Substitutions in a minibinder against a GFA family protein

The target is a GFA family protein from Parvibaculum sp.

Target sequence: MTVPFSGGCQCGAVRYEVSAEPLAVFLCHCRACQYESAGGPSVVVMVPEPAFKMTGTPKGHTVIADSGTPTTRCFCGECGTPLFGKPSGDFPFVMLRAGSMDDASWLKPHSTIWVSSAQPWAAISDDIPRFEGNPVM

Starting binder sequence: GGAEEELERFKRRGEASLREAVREGFLSQEYFDMVMNWVRKEPPLEDARFLVDIVMPRVSVDRREARLAAQ

Modelled complex:
């Protein structure tokens, strides 16, 4: 794992750098994530908002996640690359989409959530915890 | 009432679990403070539950790996 790490959209109009290690990395199969990823889960990388610096201006779209929480998903308006989600309010973490990272090969997902809405053809690992909806301790 | 008591039990259990992870070296004090500072502002219960509960699978994986490495 390299800190800082960087990412952005395919066309380069939006770039970011993160100066802290992720709090959590997980896969989400909720329907909102499927719409965003075009069929697969989102791979979500939670990083502290104060450690996230960005240039360029993404577009945002707010949806109600399957959990009922409003979430704004941000993407590049020029090339369409999904970049991150921002939950409503003052939630202290940015929910990066791993596909926007320059190098995501070091990520180690710790859980898979919303498997209840996963497509029957989706591969879901047996090596990490699964949850039907949001995680439950 | 009962709903407020259940919320407080959840907060105490979540804080205790995260504090234990800090003691064990599986969660940084900085991340603990960041999570708990936000939970103390009383965000919607579903959001607070999500944040606390998404951390624990990571802690569980780290614990398992540490146990295997000690064998």
């Amino acid at each position: 794992m390299t800190v800082p790490f960087s990412g952005g959209c395919q066309c380069g109009a939006v770039r970011y750098e993160v100066s802290a290690e992720p709090l959590a990395v997980f896969l989400c199969h909720c329907r909102a994530c499927q719409y965003e990823s075009a069929g697969g889960p989102s791979v979500v990388v939670m990083v502290p908002e104060p450690a996230f610096k960005m240039t360029g201006t993404p577009k945002g779209h707010t949806v109600i996640a399957d959990s009922g929480t409003p979430t704004t998903r941000c993407f590049c308006g020029e090339c369409g690359t999904p970049l991150f989600g921002k939950p409503s309010g003052d939630f202290p973490f940015v929910m990066l989409r791993a596909g926007s990272m320059d190098d995501a090969s070091w990520l180690k997902p710790h859980s898979t959530i919303w498997v209840s809405s996963a497509q029957p053809w989706a591969a879901i690992s047996d090596d990490i915890p699964r949850f039907e909806g949001n995680p439950v301790m | 009432g009962g709903a407020e008591e259940e919320l407080e039990r959840f907060k105490r259990r979540g804080e205790a679990s995260l504090r234990e992870a800090v003691r064990e070296g599986f969660l940084s004090q900085e991340y603990f403070d960041m999570v708990m500072n936000w939970v103390r502002k009383e965000p919607p219960l579903e959001d607070a539950r999500f944040l606390v509960d998404i951390v624990m699978p990571r802690v569980s994986v780290d614990r398992r790996e540490a146990r295997l490495a000690a064998q």

All structures and effects on binding described here come from computer predictions, not measurements.

1. Binder M34, in helix 2, rests against target P48 and F93. What does M34V do? Prediction: binding is weaker. Valine only grazes target P92, and binder Y31 shifts, losing its hydrogen bond to the target's E21 backbone. The short, branched side chain probably lacks methionine's reach.

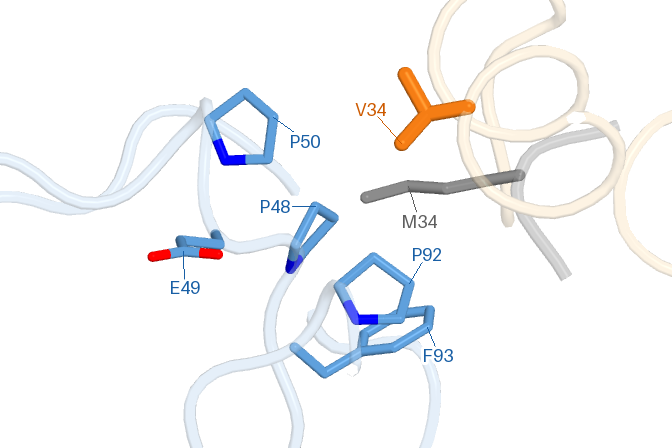
M34V near target P48, P92 and F93, with the old side chain gray, the new one orange and target residues blue. These views use one predicted model apiece and draw its polar contacts as dashes; the description keeps to bonds found in a majority of the models.

2. In helix 3, binder I54 lies against target F26, M46 and P135. How does I54D fare? Prediction: it comes out far behind, with no reliable bound arrangement. A carboxylate among these nonpolar groups would probably give up its water without gaining a partner.

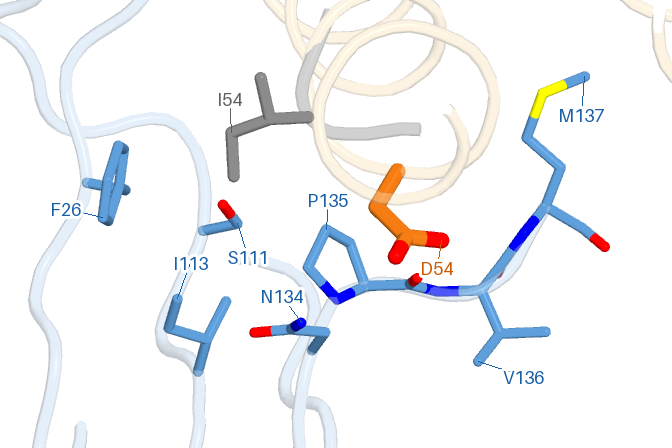
I54D, overlaid on the earlier pose, near target F26 and P135.

3. Binder F50, also in helix 3, contacts target F26, M95, N134 and P135. What follows from F50Q? Prediction: binding is much weaker, and the binder's placement becomes uncertain. A flexible, polar amide is likely a poor replacement for a broad ring on this mostly hydrophobic patch.

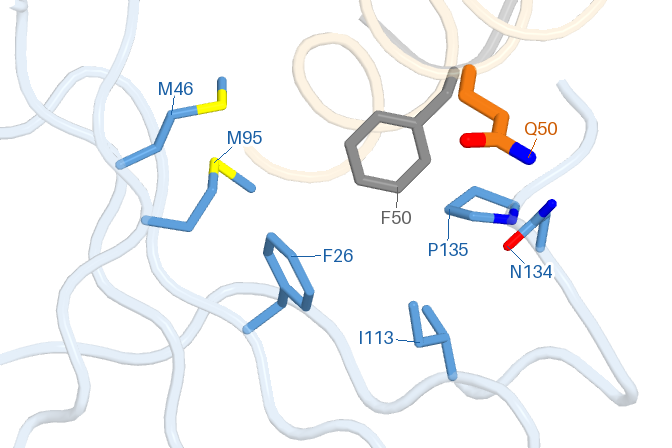
F50Q beside target F26, M95, N134 and P135.

4. F50Y adds a hydroxyl to that same binder ring. How does it compare with phenylalanine? Prediction: the variant comes out behind. Of the four target contacts, tyrosine keeps only N134, and binder K41 loses its salt bridge to target D90, although binder I54 picks up target I113. The patch may have no comfortable place for the hydroxyl.

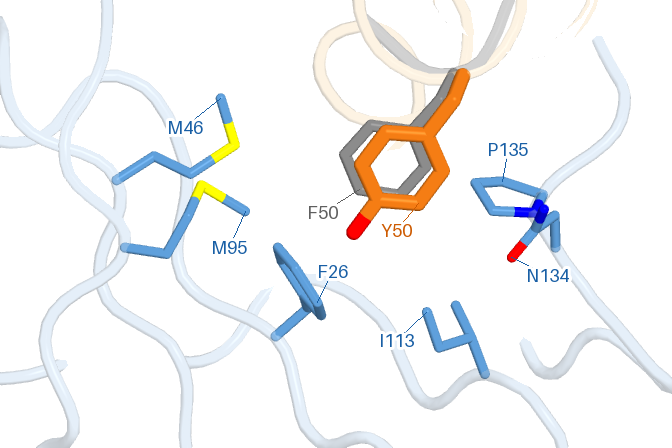
F50Y beside target F26, M95, N134 and P135.

5. Binder S60, farther along helix 3, has no lasting contact with the target. What happens with S60K? Prediction: binding is stronger, and this becomes the working design. Lysine merely brushes target M137, while the salt bridge from binder K41 to target D90 disappears, so the contacts do not explain the gain. Lysine's greater preference for helices might contribute.

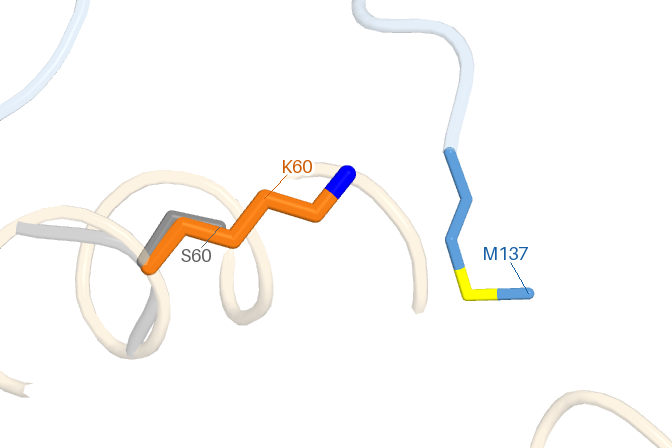
S60K near target M137.

6. Binder V35, in helix 2, touches the ring of target F93. What is the effect of V35E? Prediction: the variant falls far behind the working design and has no dependable docking position. Placing a negative charge against an aromatic ring probably sacrifices a useful hydrophobic contact.

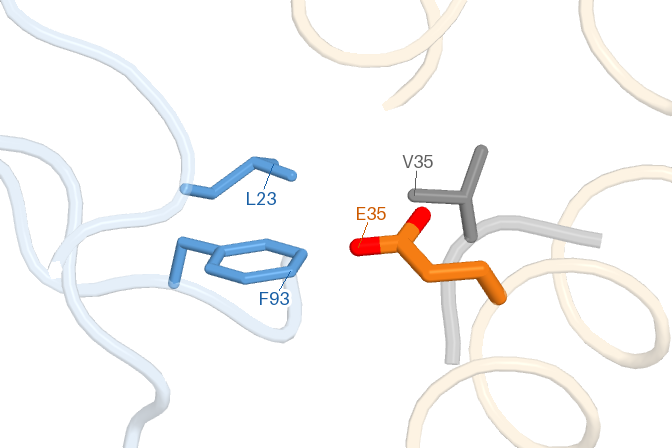
V35E, overlaid on the earlier pose, near target L23 and F93.

7. Binder L51, in helix 3, meets target F91 and F93. How does L51F, a third ring in this group, perform? Prediction: binding is much weaker, and no convincing complex emerges. Both side chains are hydrophobic, so shape is the likely issue: a larger, rigid ring may not fit where leucine does.

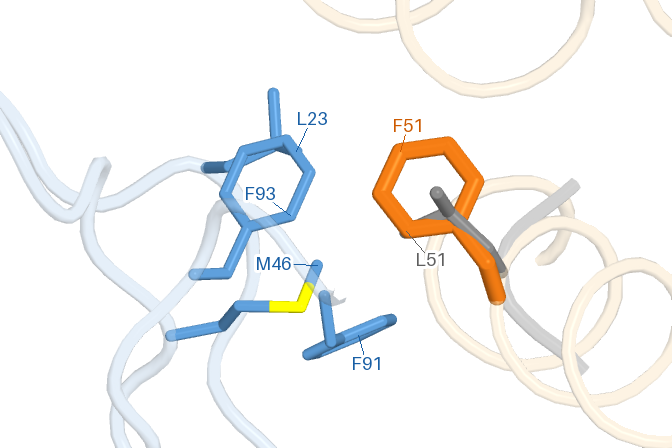
L51F beside target F91 and F93.

8. Early in helix 3, binder D47 hydrogen-bonds to target S67 and T69. What comes of D47G? Prediction: binding is weaker. Glycine makes no consistent target contact, and binder W38 also loses its hydrogen bond to target D90. Aspartate probably helps by accepting bonds from the two hydroxyl-bearing residues, and glycine may loosen the helix as well.

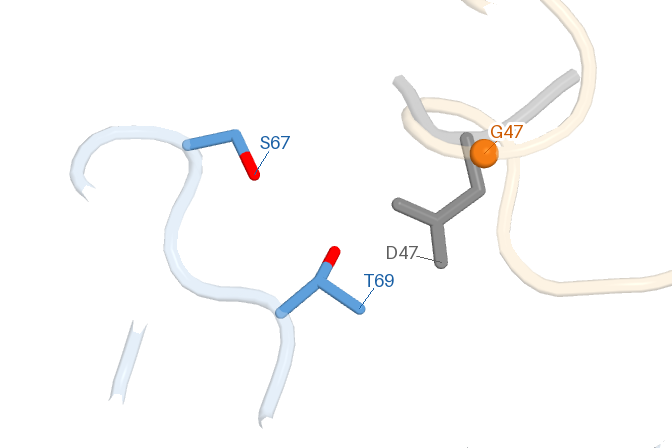
D47G near target S67 and T69.

9. Next door, binder E46 leans on target S67. What does E46D, one carbon shorter, change? Prediction: binding is about the same, and the working design keeps E46. Aspartate scarcely reaches S67, while binder I54 adds a contact with target A24. The exact length of this acidic side chain seems to matter little.

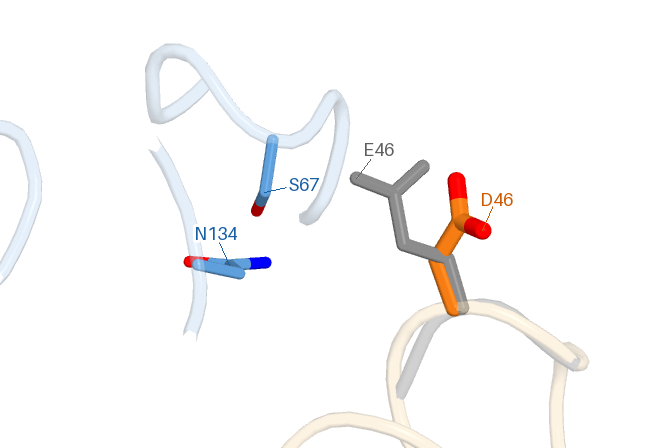
E46D near target S67 and N134.

10. Binder F50 still covers target F26, M95, N134 and P135. Where does F50A leave the design? Prediction: it comes out far behind, without a trustworthy pose. Alanine is nonpolar and suits a helix, but a single methyl group probably leaves most of the patch uncovered.

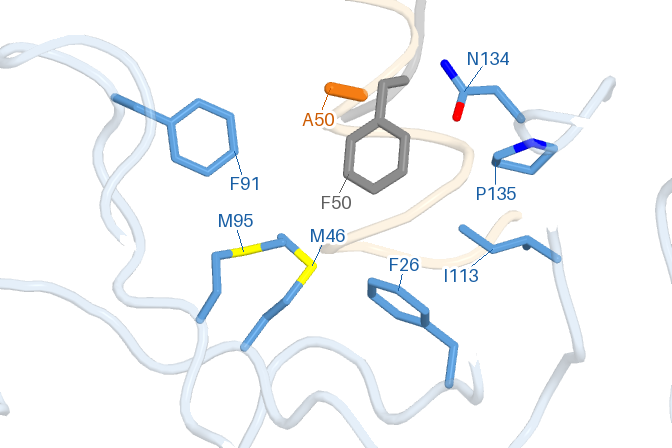
F50A, overlaid on the earlier pose, near target F26, M95 and P135.

11. L51D puts an acid where the binder's leucine meets target F91 and F93. How is binding affected? Prediction: it is much weaker, and the binder cannot be placed reliably. Aspartate is branched much like leucine, but its charge is probably costly to bury. Together with L51F, this suggests that both shape and nonpolar character count here.

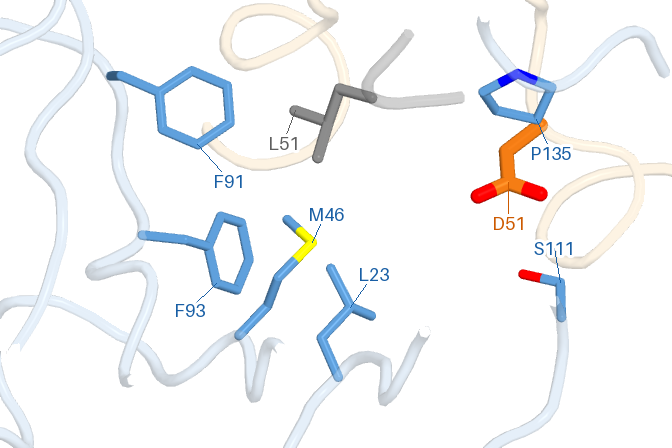
L51D, overlaid on the earlier pose, near target F91 and F93.

12. In helix 3 of the working design, binder R58 lies against target H110. What does R58H bring? Prediction: the variant lands far behind. Yet histidine touches target A24 and H110 and hydrogen-bonds to H110 and the V25 backbone, and binder K41 regains its salt bridge to target D90. These contacts do not account for the drop, a reminder that extra hydrogen bonds need not improve a design.

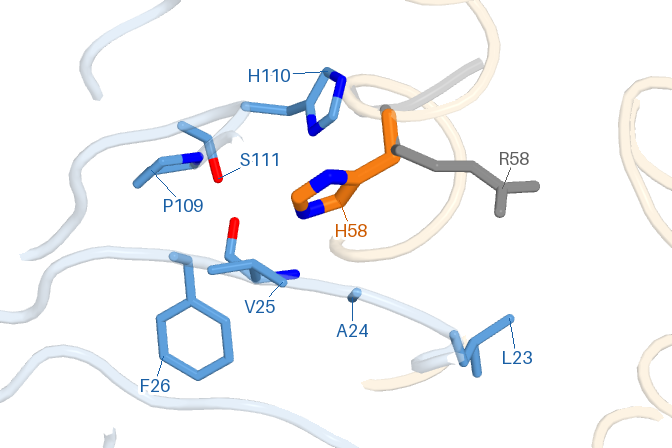
R58H beside target A24, V25 and H110.

13. Binder M34 sits on target P48 and F93. What happens when M34R puts a long, charged side chain there? Prediction: binding is much weaker, with no well-defined pose. Arginine has the reach that valine lacks, but its charged tip probably suits this nonpolar surface poorly.

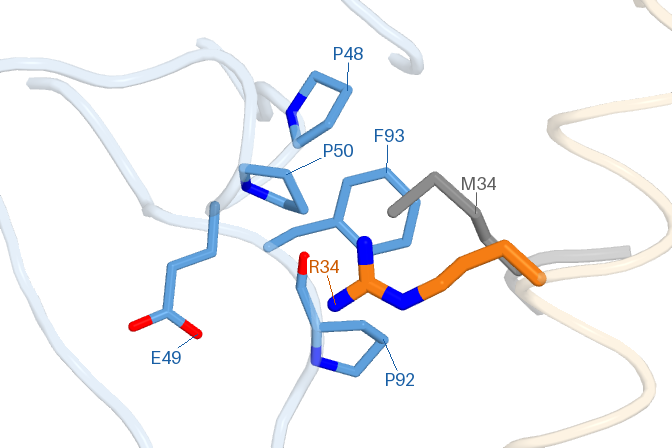
M34R, overlaid on the earlier pose, near target P48 and F93.

14. Midway along helix 3, binder D53 touches the target's last three residues, P135, V136 and M137. How does D53P turn out? Prediction: it comes out far behind. The binder shifts, bringing the proline against target A24, F26 and P135. Binder F10 and R13 now meet target M137, while binder Y31 and W38 lose their hydrogen bonds to the target. Proline cannot donate a backbone hydrogen bond and may distort the helix at this point.

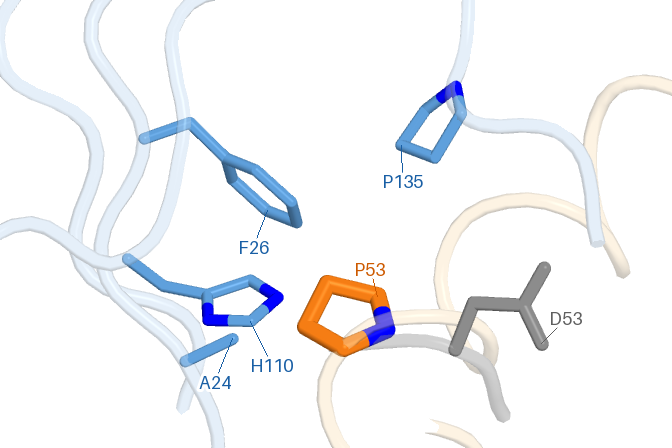
D53P near target A24, F26 and P135, with the earlier binder overlaid on the variant's pose.

15. Binder V55, in helix 3, contacts target L23. What does the extra carbon of V55L do? Prediction: binding is weaker. Leucine still touches L23, and the binder even gains contacts, from K41 to target D90, L51 to target M46 and P57 to target H110. The contacts offer no clear reason, though the larger side chain may fit less comfortably.

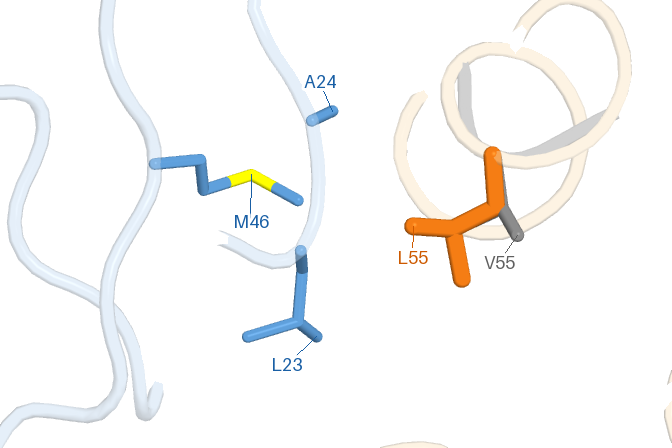
V55L beside target L23, A24 and M46.

16. M34V returns, this time in a binder carrying S60K, where M34 still touches target P48 and F93. What is the result in this setting? Prediction: the variant trails far behind, and its position on the target is uncertain. The direction matches trial 1, though the loss is larger. Again, valine probably cannot span the gap that methionine fills.

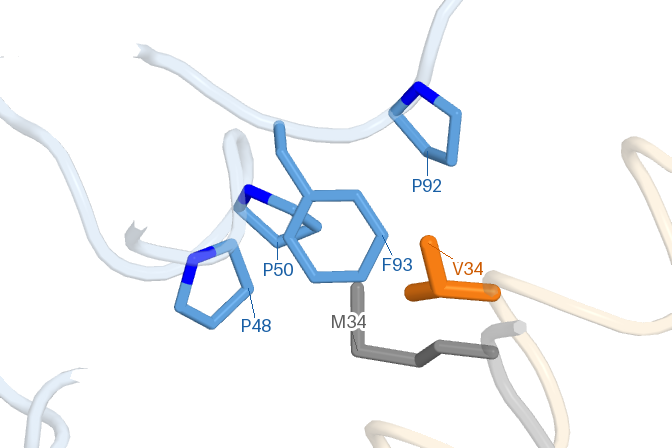
M34V in the S60K binder, near target P48, P92 and F93.

17. F50T places a small, branched alcohol where the binder's ring meets target F26, M95, N134 and P135. How does it do? Prediction: binding is much weaker, and no credible pose is found. Threonine likely covers too little and is too polar. Of the replacements tried here, tyrosine loses least, which points to a need for a large ring, preferably without a polar group.

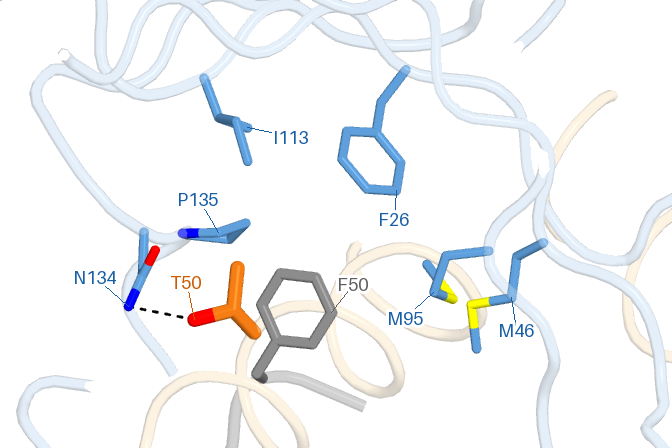
F50T beside target F26, M95, N134 and P135.

18. Binder P57, within helix 3, touches target S111 and F131. What does P57I do? Prediction: it comes out far ahead and becomes the working design, keeping S60K. Isoleucine nestles against target F131, P135 and M137. Binder Y31 gains target F93, binder V61 gains target P129, and binder F50 trades target M95 for I113. The new side chain probably covers this hydrophobic patch more fully, and restoring a backbone NH may also steady the helix.

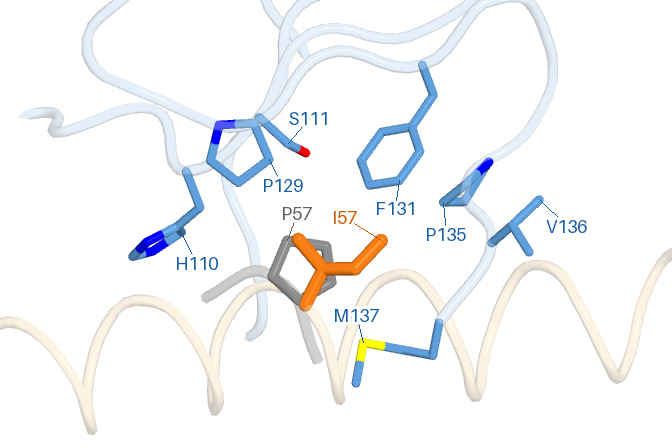
P57I beside target S111, F131, P135 and M137.

19. Late in helix 3, binder E65 forms a salt bridge with target K108. What follows from E65D? Prediction: binding is essentially unchanged, so the working design keeps E65. The shorter aspartate hardly reaches K108, while binder R64 gains a hydrogen bond to the target's D127 backbone. Either the salt bridge contributes little or the new bond offsets its loss.

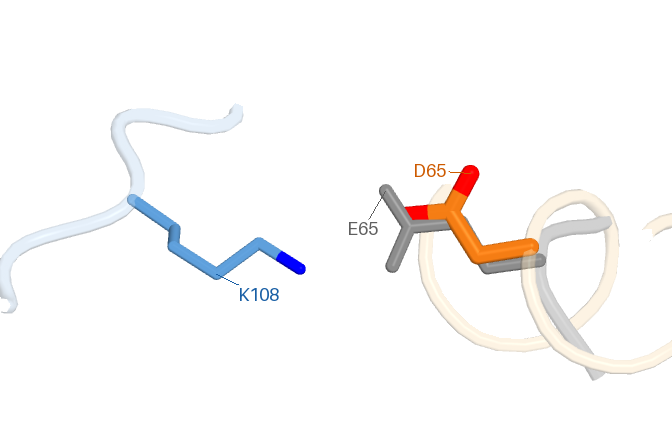
E65D near target K108.

The best design overall carries S60K and P57I. It comes out far ahead of the starting binder in the prediction, with a confidently modelled interface.

Final binder sequence: GGAEEELERFKRRGEASLREAVREGFLSQEYFDMVMNWVRKEPPLEDARFLVDIVMIRVKVDRREARLAAQ

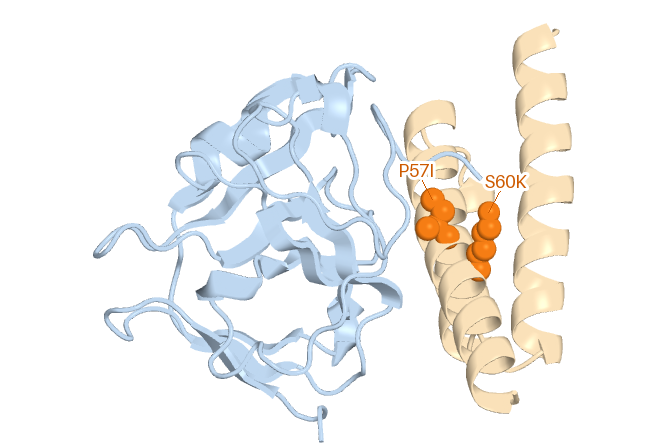
The whole final complex, with the target pale blue, the binder pale orange and the substituted side chains I57 and K60 as orange spheres.

For this target, the predictions favor well-fitted nonpolar side chains on binder helices 2 and 3. Binder F50 and I54 cover target F26 and P135, while binder M34, V35 and L51 gather around target F93. Size appears to matter: phenylalanine at 50, methionine at 34, leucine at 51 and valine at 55 each beat the other uncharged residues tried there. The largest predicted gain comes from isoleucine at 57, against target F131, P135 and M137. Binder Y31 and W38 also line the interface but go untested.

Around this core, the predictions favor binder D47 for its hydrogen bonds to target S67 and T69, and R58 and K60 for reasons the contacts leave unclear. Either acid serves at binder positions 46 and 65. They argue against charges at 34, 35, 51 and 54, small or polar residues at 50, and proline at 53 or 57.